# Shaping a minibinder against the AIM2 pyrin domain

An exposed valine stood out on the pyrin domain of human AIM2 (interferon-inducible protein AIM2), ringed by side chains from the first two helices of a 90-residue minibinder. The structures here were computed rather than measured, and every effect rests on how a structure prediction rated the interface.

Target sequence: MESKYKEILLLTGLDNITDEELDRFKFFLSDEFNIATGKLHTANRIQVATLMIQNAGAVSAVMKTIRIFQKLNYMLLAKRLQEEKEK

Starting binder: SSPEDAELVRELLAALLEVMADRYERRGLSEETVERILDEVSDVLREFRRNGLSPEEVAERFVDIVREESGDEELARRVLRALQRVLERN

Computed backbone of the complex, before any changes:
Amino acid sequence: MESKYKEILLLTGLDNITDEELDRFKFFLSDEFNIATGKLHTANRIQVATLMIQNAGAVSAVMKTIRIFQKLNYMLLAKRLQEEKEK
Amino acid sequence: SSPEDAELVRELLAALLEVMADRYERRGLSEETVERILDEVSDVLREFRRNGLSPEEVAERFVDIVREESGDEELARRVLRALQRVLERN
């Protein structure tokens, strides 16, 4: 039963981001879920999904994951706009 | 299913979850209702992976699930519009 929520979390985005983006995801995750960053540092995508569900429950994990991806997208766009400005 | 279909279905899922998250945060969906929706959504995704559904059928099923479980026609229309935008990009 927890596996279907992990599947949703992985399909929504965790499987589709780079390792660099995953590190940024973990940074926002520690803020949102109050999980120690040392625990997240070595976690793979499946372990990240498991930690989110264990820490906040399946519904909260899914809903907060969407918000974290929105933050990541805004940061990436801002970085690209800054790079264009400095050309 | 093709790699293009798989990517489209991931985009449909993300769009659905964005609309649900907006409503959930405003307390317009109970946690219990979200759980029921996600449970049925996972079943649709399994059926898709078994090549039993097209992306268009996945979208239709997502809208029907939201309508049935939430009883909220306005929410179902928001989901429908969000999923239609995903499908129209392709």

That valine, target Val59, belonged to a hydrophobic surface with Ile8, Leu11, Val62, Met63 and Ile66, bordered by the charged Lys4, Glu7 and Arg67. Each candidate was made from the running best, initially the starting binder.

## 1. V34G

Binder Val34, on helix 2, rested against target Val59. With glycine there, predicted binding was unchanged. Gly34 hardly reached Val59, but binder Met20 and Ala21 settled onto target Met63, perhaps compensating. The mutation was not kept.

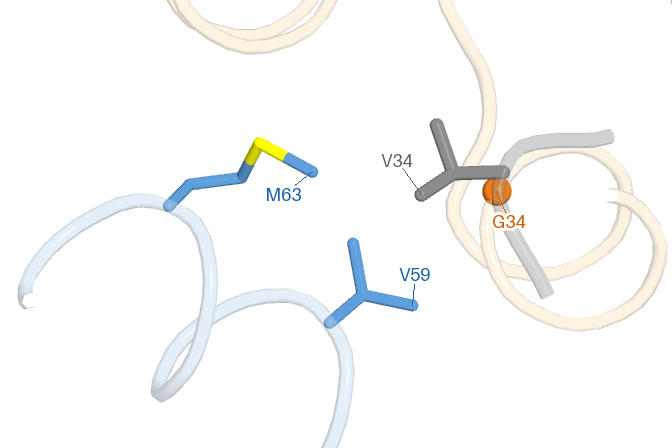
V34G beside target Val59 and Met63, with the old side chain gray, the new residue orange and target residues blue. Here and below, any dashes link polar atoms that lie close in one sampled model; a bond that most other predictions lack is treated as absent in the text.

## 2. A21E

Binder Ala21, on helix 1, only grazed target Met63, Ile66 and Arg67. Glutamate was predicted to be neutral and was not adopted. It lay against those residues, but binder Glu25 and Asp22 lost their salt bridges to Arg67, possibly cancelling the gain.

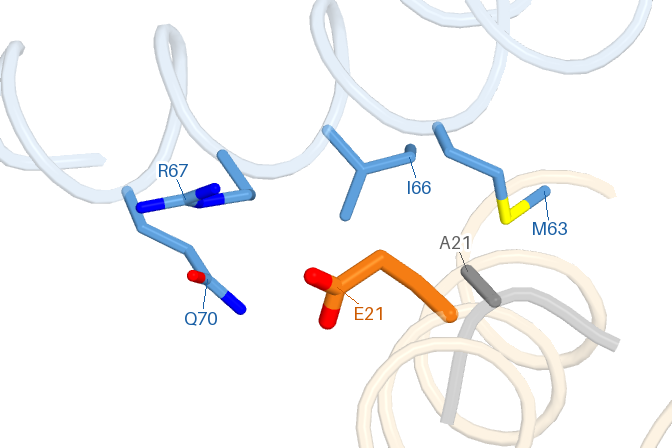
A21E with target Met63, Ile66, Arg67 and Gln70.

## 3. R10W

Binder Arg10, on helix 1, leaned on target Asn16 and hydrogen-bonded to it. Tryptophan was predicted to impair binding and was dropped. It touched target Leu11 and Asn16 without the hydrogen bond, and salt bridges to target Arg67 and Glu7 were lost elsewhere. The bulky ring may have shifted the binder.

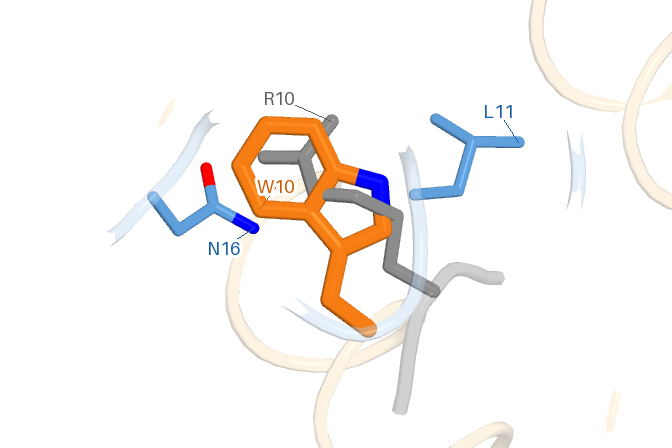
R10W with target Leu11 and Asn16.

## 4. L8I

Binder Leu8, on helix 1, had no lasting contact with the target. Isoleucine was predicted to be tolerated, probably because it too stayed out of the interface. The running best stood.

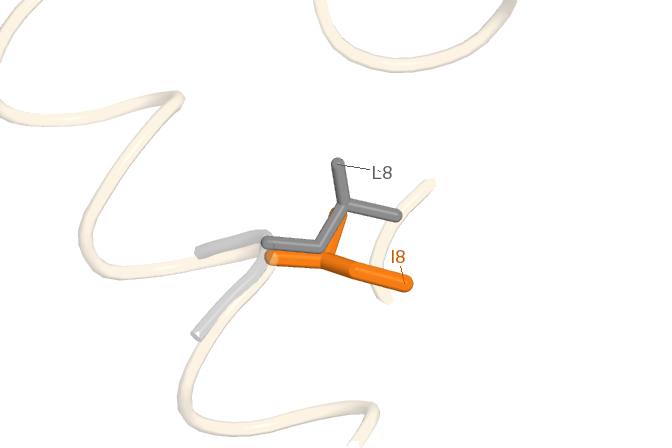
L8I, with no target residue near enough to draw.

## 5. R10H

Histidine replaced binder Arg10, the partner of target Asn16. Predicted binding was unchanged, and arginine stayed. His10 left Asn16 for target Leu11, so the hydrogen bond seemed dispensable, making size the likelier problem with tryptophan.

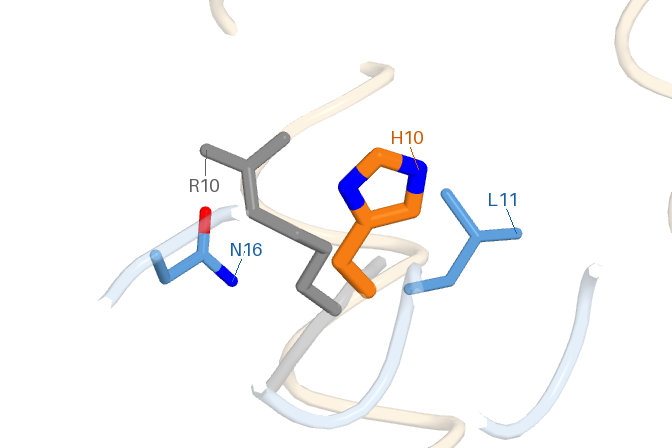
R10H with target Leu11 and Asn16.

## 6. S42A

Binder Ser42, on helix 2, lay against target Lys4. Alanine was predicted to be neutral and was not carried forward. It preserved that contact, suggesting that the hydroxyl added little.

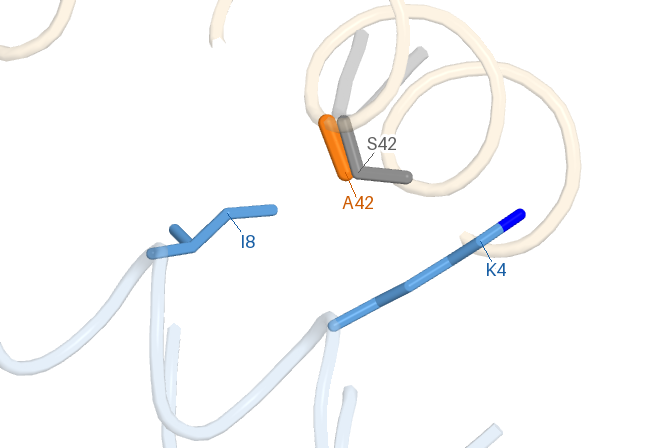
S42A with target Lys4 and Ile8.

## 7. V34Y

Tyrosine replaced binder Val34 next to target Val59. The calculation disfavored it, and valine stayed. The ring reached target Val59 and Met63, but binder Leu38 lost target Val62, and binder Leu17 lost target Thr12. It may have wedged the surfaces apart.

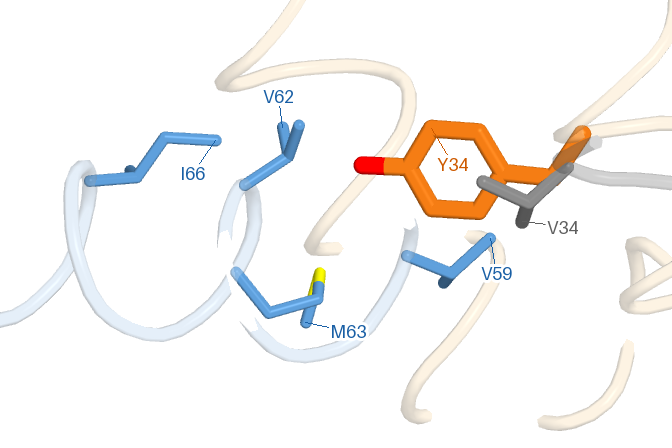
V34Y with target Val59, Val62, Met63 and Ile66.

## 8. A14R

Binder Ala14, on helix 1, scarcely reached target Ile66. Arginine was predicted to improve binding, and this candidate became the running best. Arg14 lay across target Thr12 and Ile66 and hydrogen-bonded to the Thr12 backbone. Binder Arg10 meanwhile traded its hydrogen bond with target Asn16 for one to the target's Leu11 backbone, plus a salt bridge to target Asp15. The long side chain probably filled space that alanine left empty, while its polar tip satisfied exposed backbone.

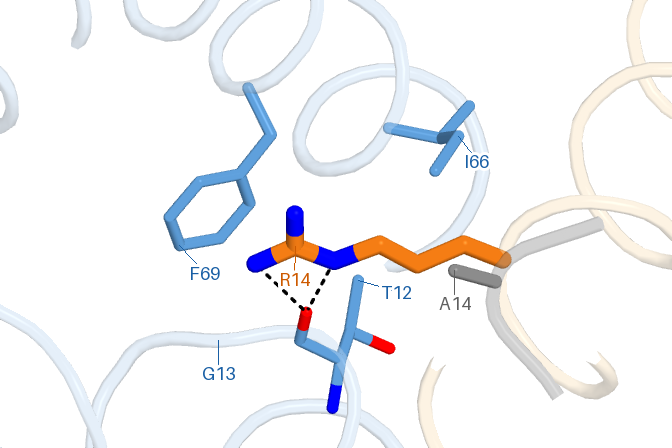
A14R with target Thr12, Gly13, Ile66 and Phe69.

## 9. L17W+A21D+S42W

Binder Leu17 sat on target Val62 and Ile66, binder Ala21 skimmed target Met63, Ile66 and Arg67, and binder Ser42 met target Lys4. The combination was predicted to be severely damaging and was discarded. The binder could no longer be placed reliably, so its contacts could not be read. Crowding by the tryptophans is plausible, but no single mutation can be blamed.

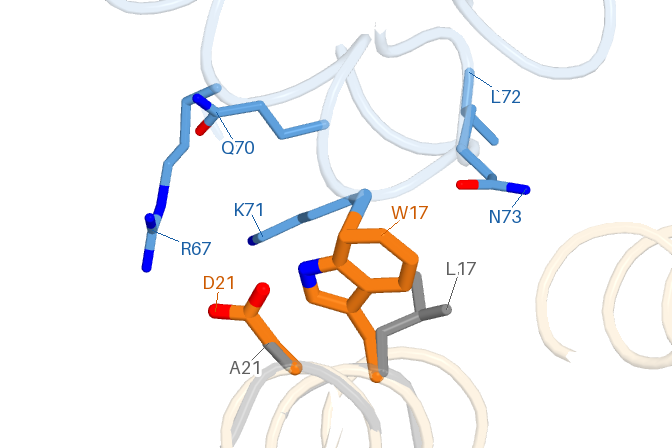
L17W+A21D, with the old binder laid onto the new pose, near target Arg67, Gln70, Lys71, Leu72 and Asn73.

## 10. E7R+L8I+E25D

On binder helix 1, Glu7 brushed target Asn16, Leu8 made no regular contact, and Glu25 formed a salt bridge with target Arg67. Predicted binding was unchanged, and the set was not kept. Binder Arg7 and Ile8 stayed clear of the target, while the shorter Asp25 lost the bridge. Binder Arg14 also lost its hydrogen bond, though new contacts, including binder Leu13 against target Ile8, may have compensated.

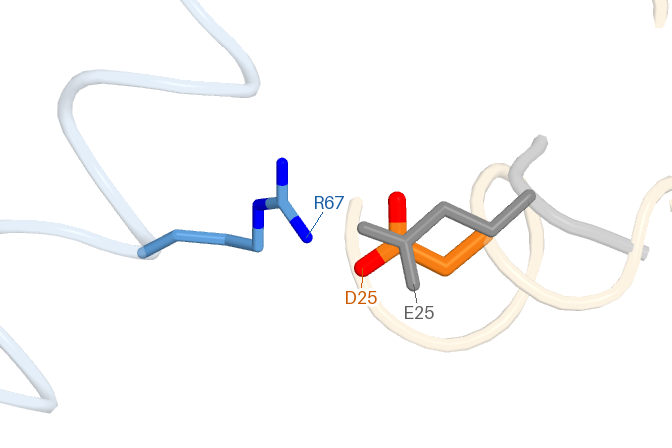
E25D with target Arg67.

## 11. R14Q+L16M+S42A

Binder Arg14 engaged target Thr12 and Ile66, binder Leu16 lay outside the interface, and binder Ser42 touched target Lys4. The set was predicted to be tolerated, leaving the running best in place. Gln14 gave up Ile66 but kept the packing and backbone hydrogen bond at Thr12, so another long polar residue could apparently serve. Met16 and Ala42 behaved like their predecessors.

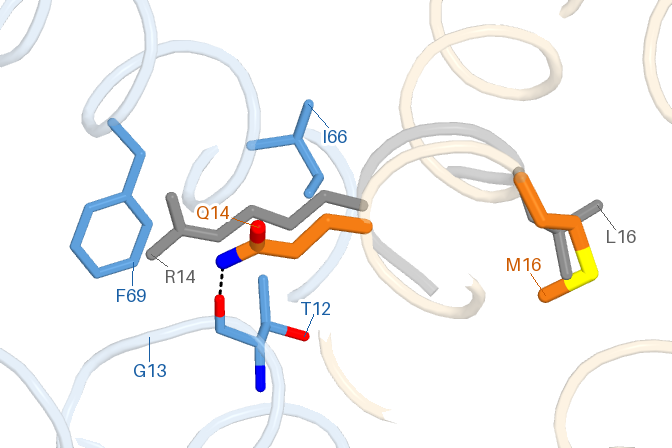
R14Q+L16M with target Thr12, Gly13, Ile66 and Phe69.

## 12. R14W+E31D+S42A

Binder Arg14 spanned target Thr12 and Ile66, while on helix 2, Glu31 met target Val59 and Ser42 met target Lys4. Predicted binding was greatly reduced, and the candidate was dropped. Trp14 kept arginine's contacts and added target Phe69, Asp31 nearly lost Val59, and Ala42 added target Ile8. Elsewhere, binder Glu18 left target Ile66. These contacts do not readily explain so large a fall, although the earlier tolerance of S42A points toward the other mutations.

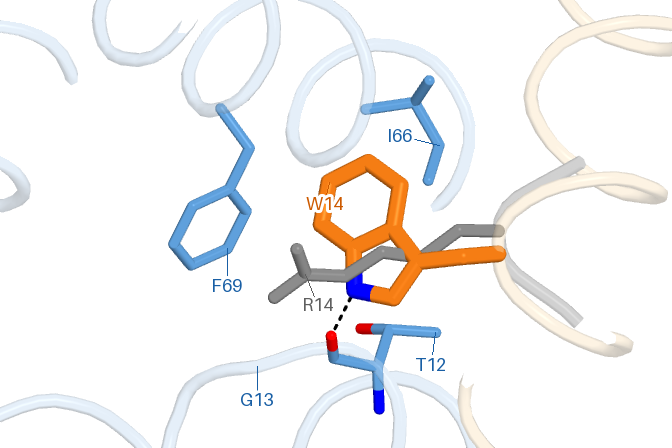
R14W with target Thr12, Gly13, Ile66 and Phe69.

## 13. Y24V+E25Y+R49Y

Binder Tyr24 covered target Val59 and Met63, while binder Glu25 and Arg49 formed salt bridges with target Arg67 and Glu7, respectively. The mutations were predicted to be strongly deleterious and were rejected. Val24 only grazed Met63, Tyr25 leaned on Arg67, and Tyr49 met target Leu11. Losing hydrophobic cover and charge pairs together probably explains the result, though their shares cannot be separated.

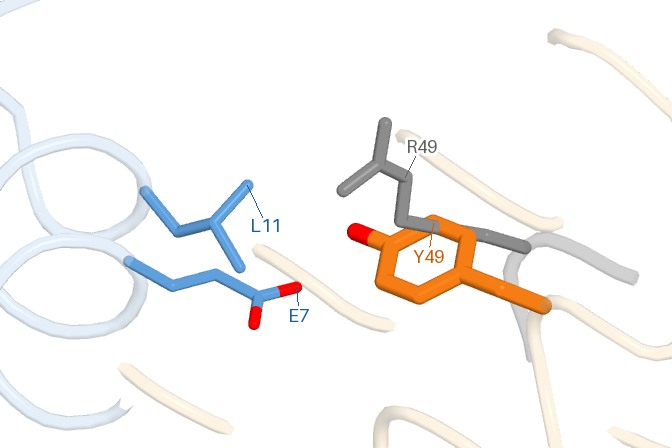
R49Y with target Glu7 and Leu11.

## 14. E35L

Binder Glu35, on helix 2, lay against target Val59. Leucine was predicted to be advantageous and joined Arg14 in the running best. Leu35 touched target Tyr5 as well as Val59, binder Val34 gained target Met63, and binder Asp39 hydrogen-bonded to Tyr5. A nonpolar side chain likely suited this patch better than a carboxylate, which is costly to withdraw from water.

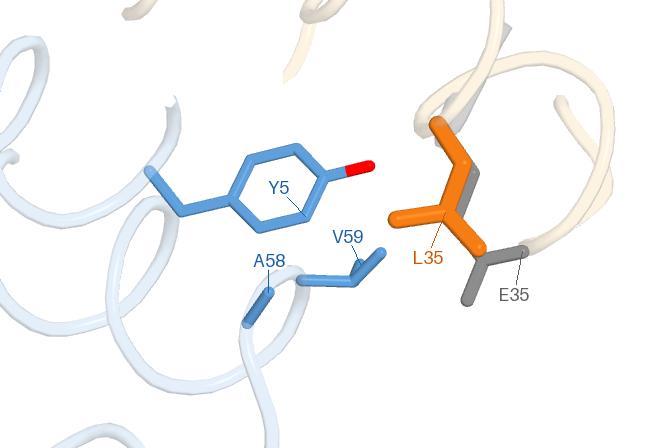
E35L with target Tyr5, Ala58 and Val59.

## 15. L8I+E60R+L80E

Binder Leu8, Glu60 and Leu80, on helices 1, 3 and 4, had no persistent target contacts. Predicted binding was slightly improved, and all three mutations were carried forward. The new residues did not engage the target either, and binder Met20 lost target Met63, so the contacts leave this small gain unexplained.

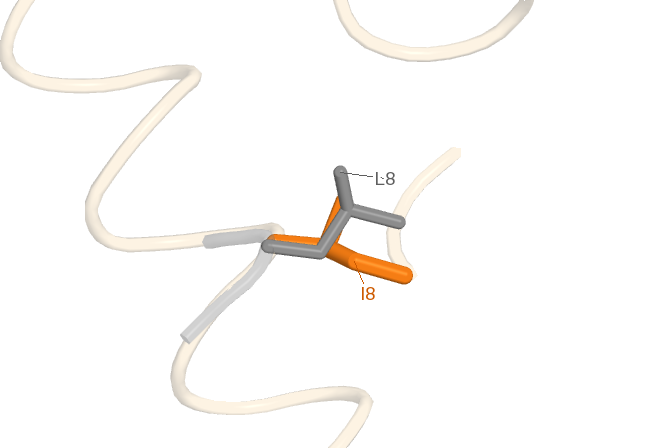
L8I, with no target residue close enough to show.

## 16. E31N

Binder Glu31 bordered target Val59. Asparagine was predicted to be neutral and was not retained. It held the same contact, suggesting that the negative charge was unnecessary.

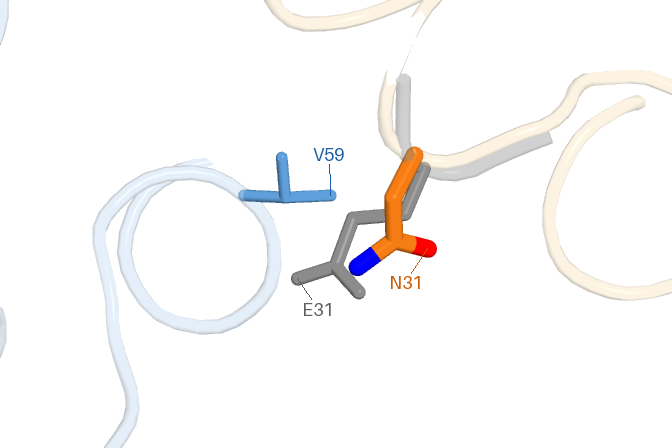
E31N with target Val59.

## 17. V34G

Binder Val34 now rested on both Val59 and Met63 of the target. Glycine was predicted to impair binding, so valine remained. Gly34 barely reached Val59, and binder Arg14 lost its hold on target Thr12. The same mutation had been neutral in the starting binder, where valine touched less and perhaps mattered less to the fit.

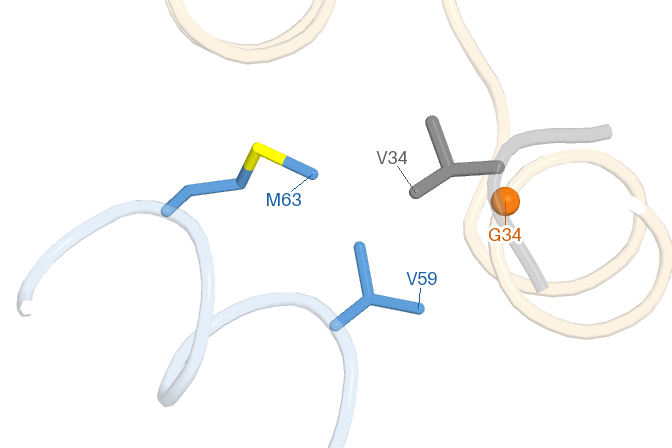
V34G with target Val59 and Met63.

## The overall best

Candidate 15, carrying L8I+A14R+E35L+E60R+L80E, was the overall best, with a confidently modelled interface and predicted binding far better than at the start.

Final binder: SSPEDAEIVRELLRALLEVMADRYERRGLSEETVLRILDEVSDVLREFRRNGLSPEEVARRFVDIVREESGDEELARRVERALQRVLERN

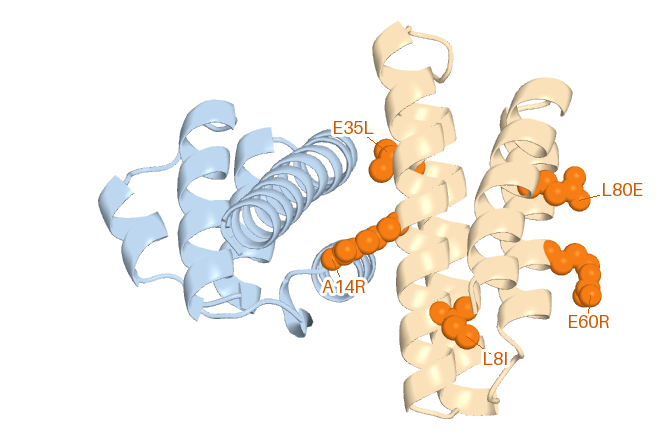
The final complex, with the target pale blue, the binder pale orange and the mutated side chains as orange spheres.

## What this target wants

The predictions favored a hydrophobic face spanning two helices. Binder Leu17 and Leu38 together covered target Tyr5, Ile8, Val62 and Ile66, while binder Tyr24, Val34 and Leu35 surrounded target Val59. Leucine was preferred to glutamate at binder position 35. Position 34 suited a compact nonpolar residue, with tyrosine disfavored and glycine tolerated only in the starting design.

At the rim, the calculation favored a long side chain with a polar tip at binder position 14, reaching target Thr12. The best design also matched charges, with binder Arg10 facing target Asp15, binder Asp22 and Glu25 facing target Arg67, and binder Arg46 and Arg49 facing target Glu7, although individual bridges often disappeared without a predicted penalty.

The predictions argued against bulky aromatic substitutions at the interface. Every candidate that introduced tryptophan or tyrosine was disfavored, though only at binder positions 10 and 34 was that effect isolated.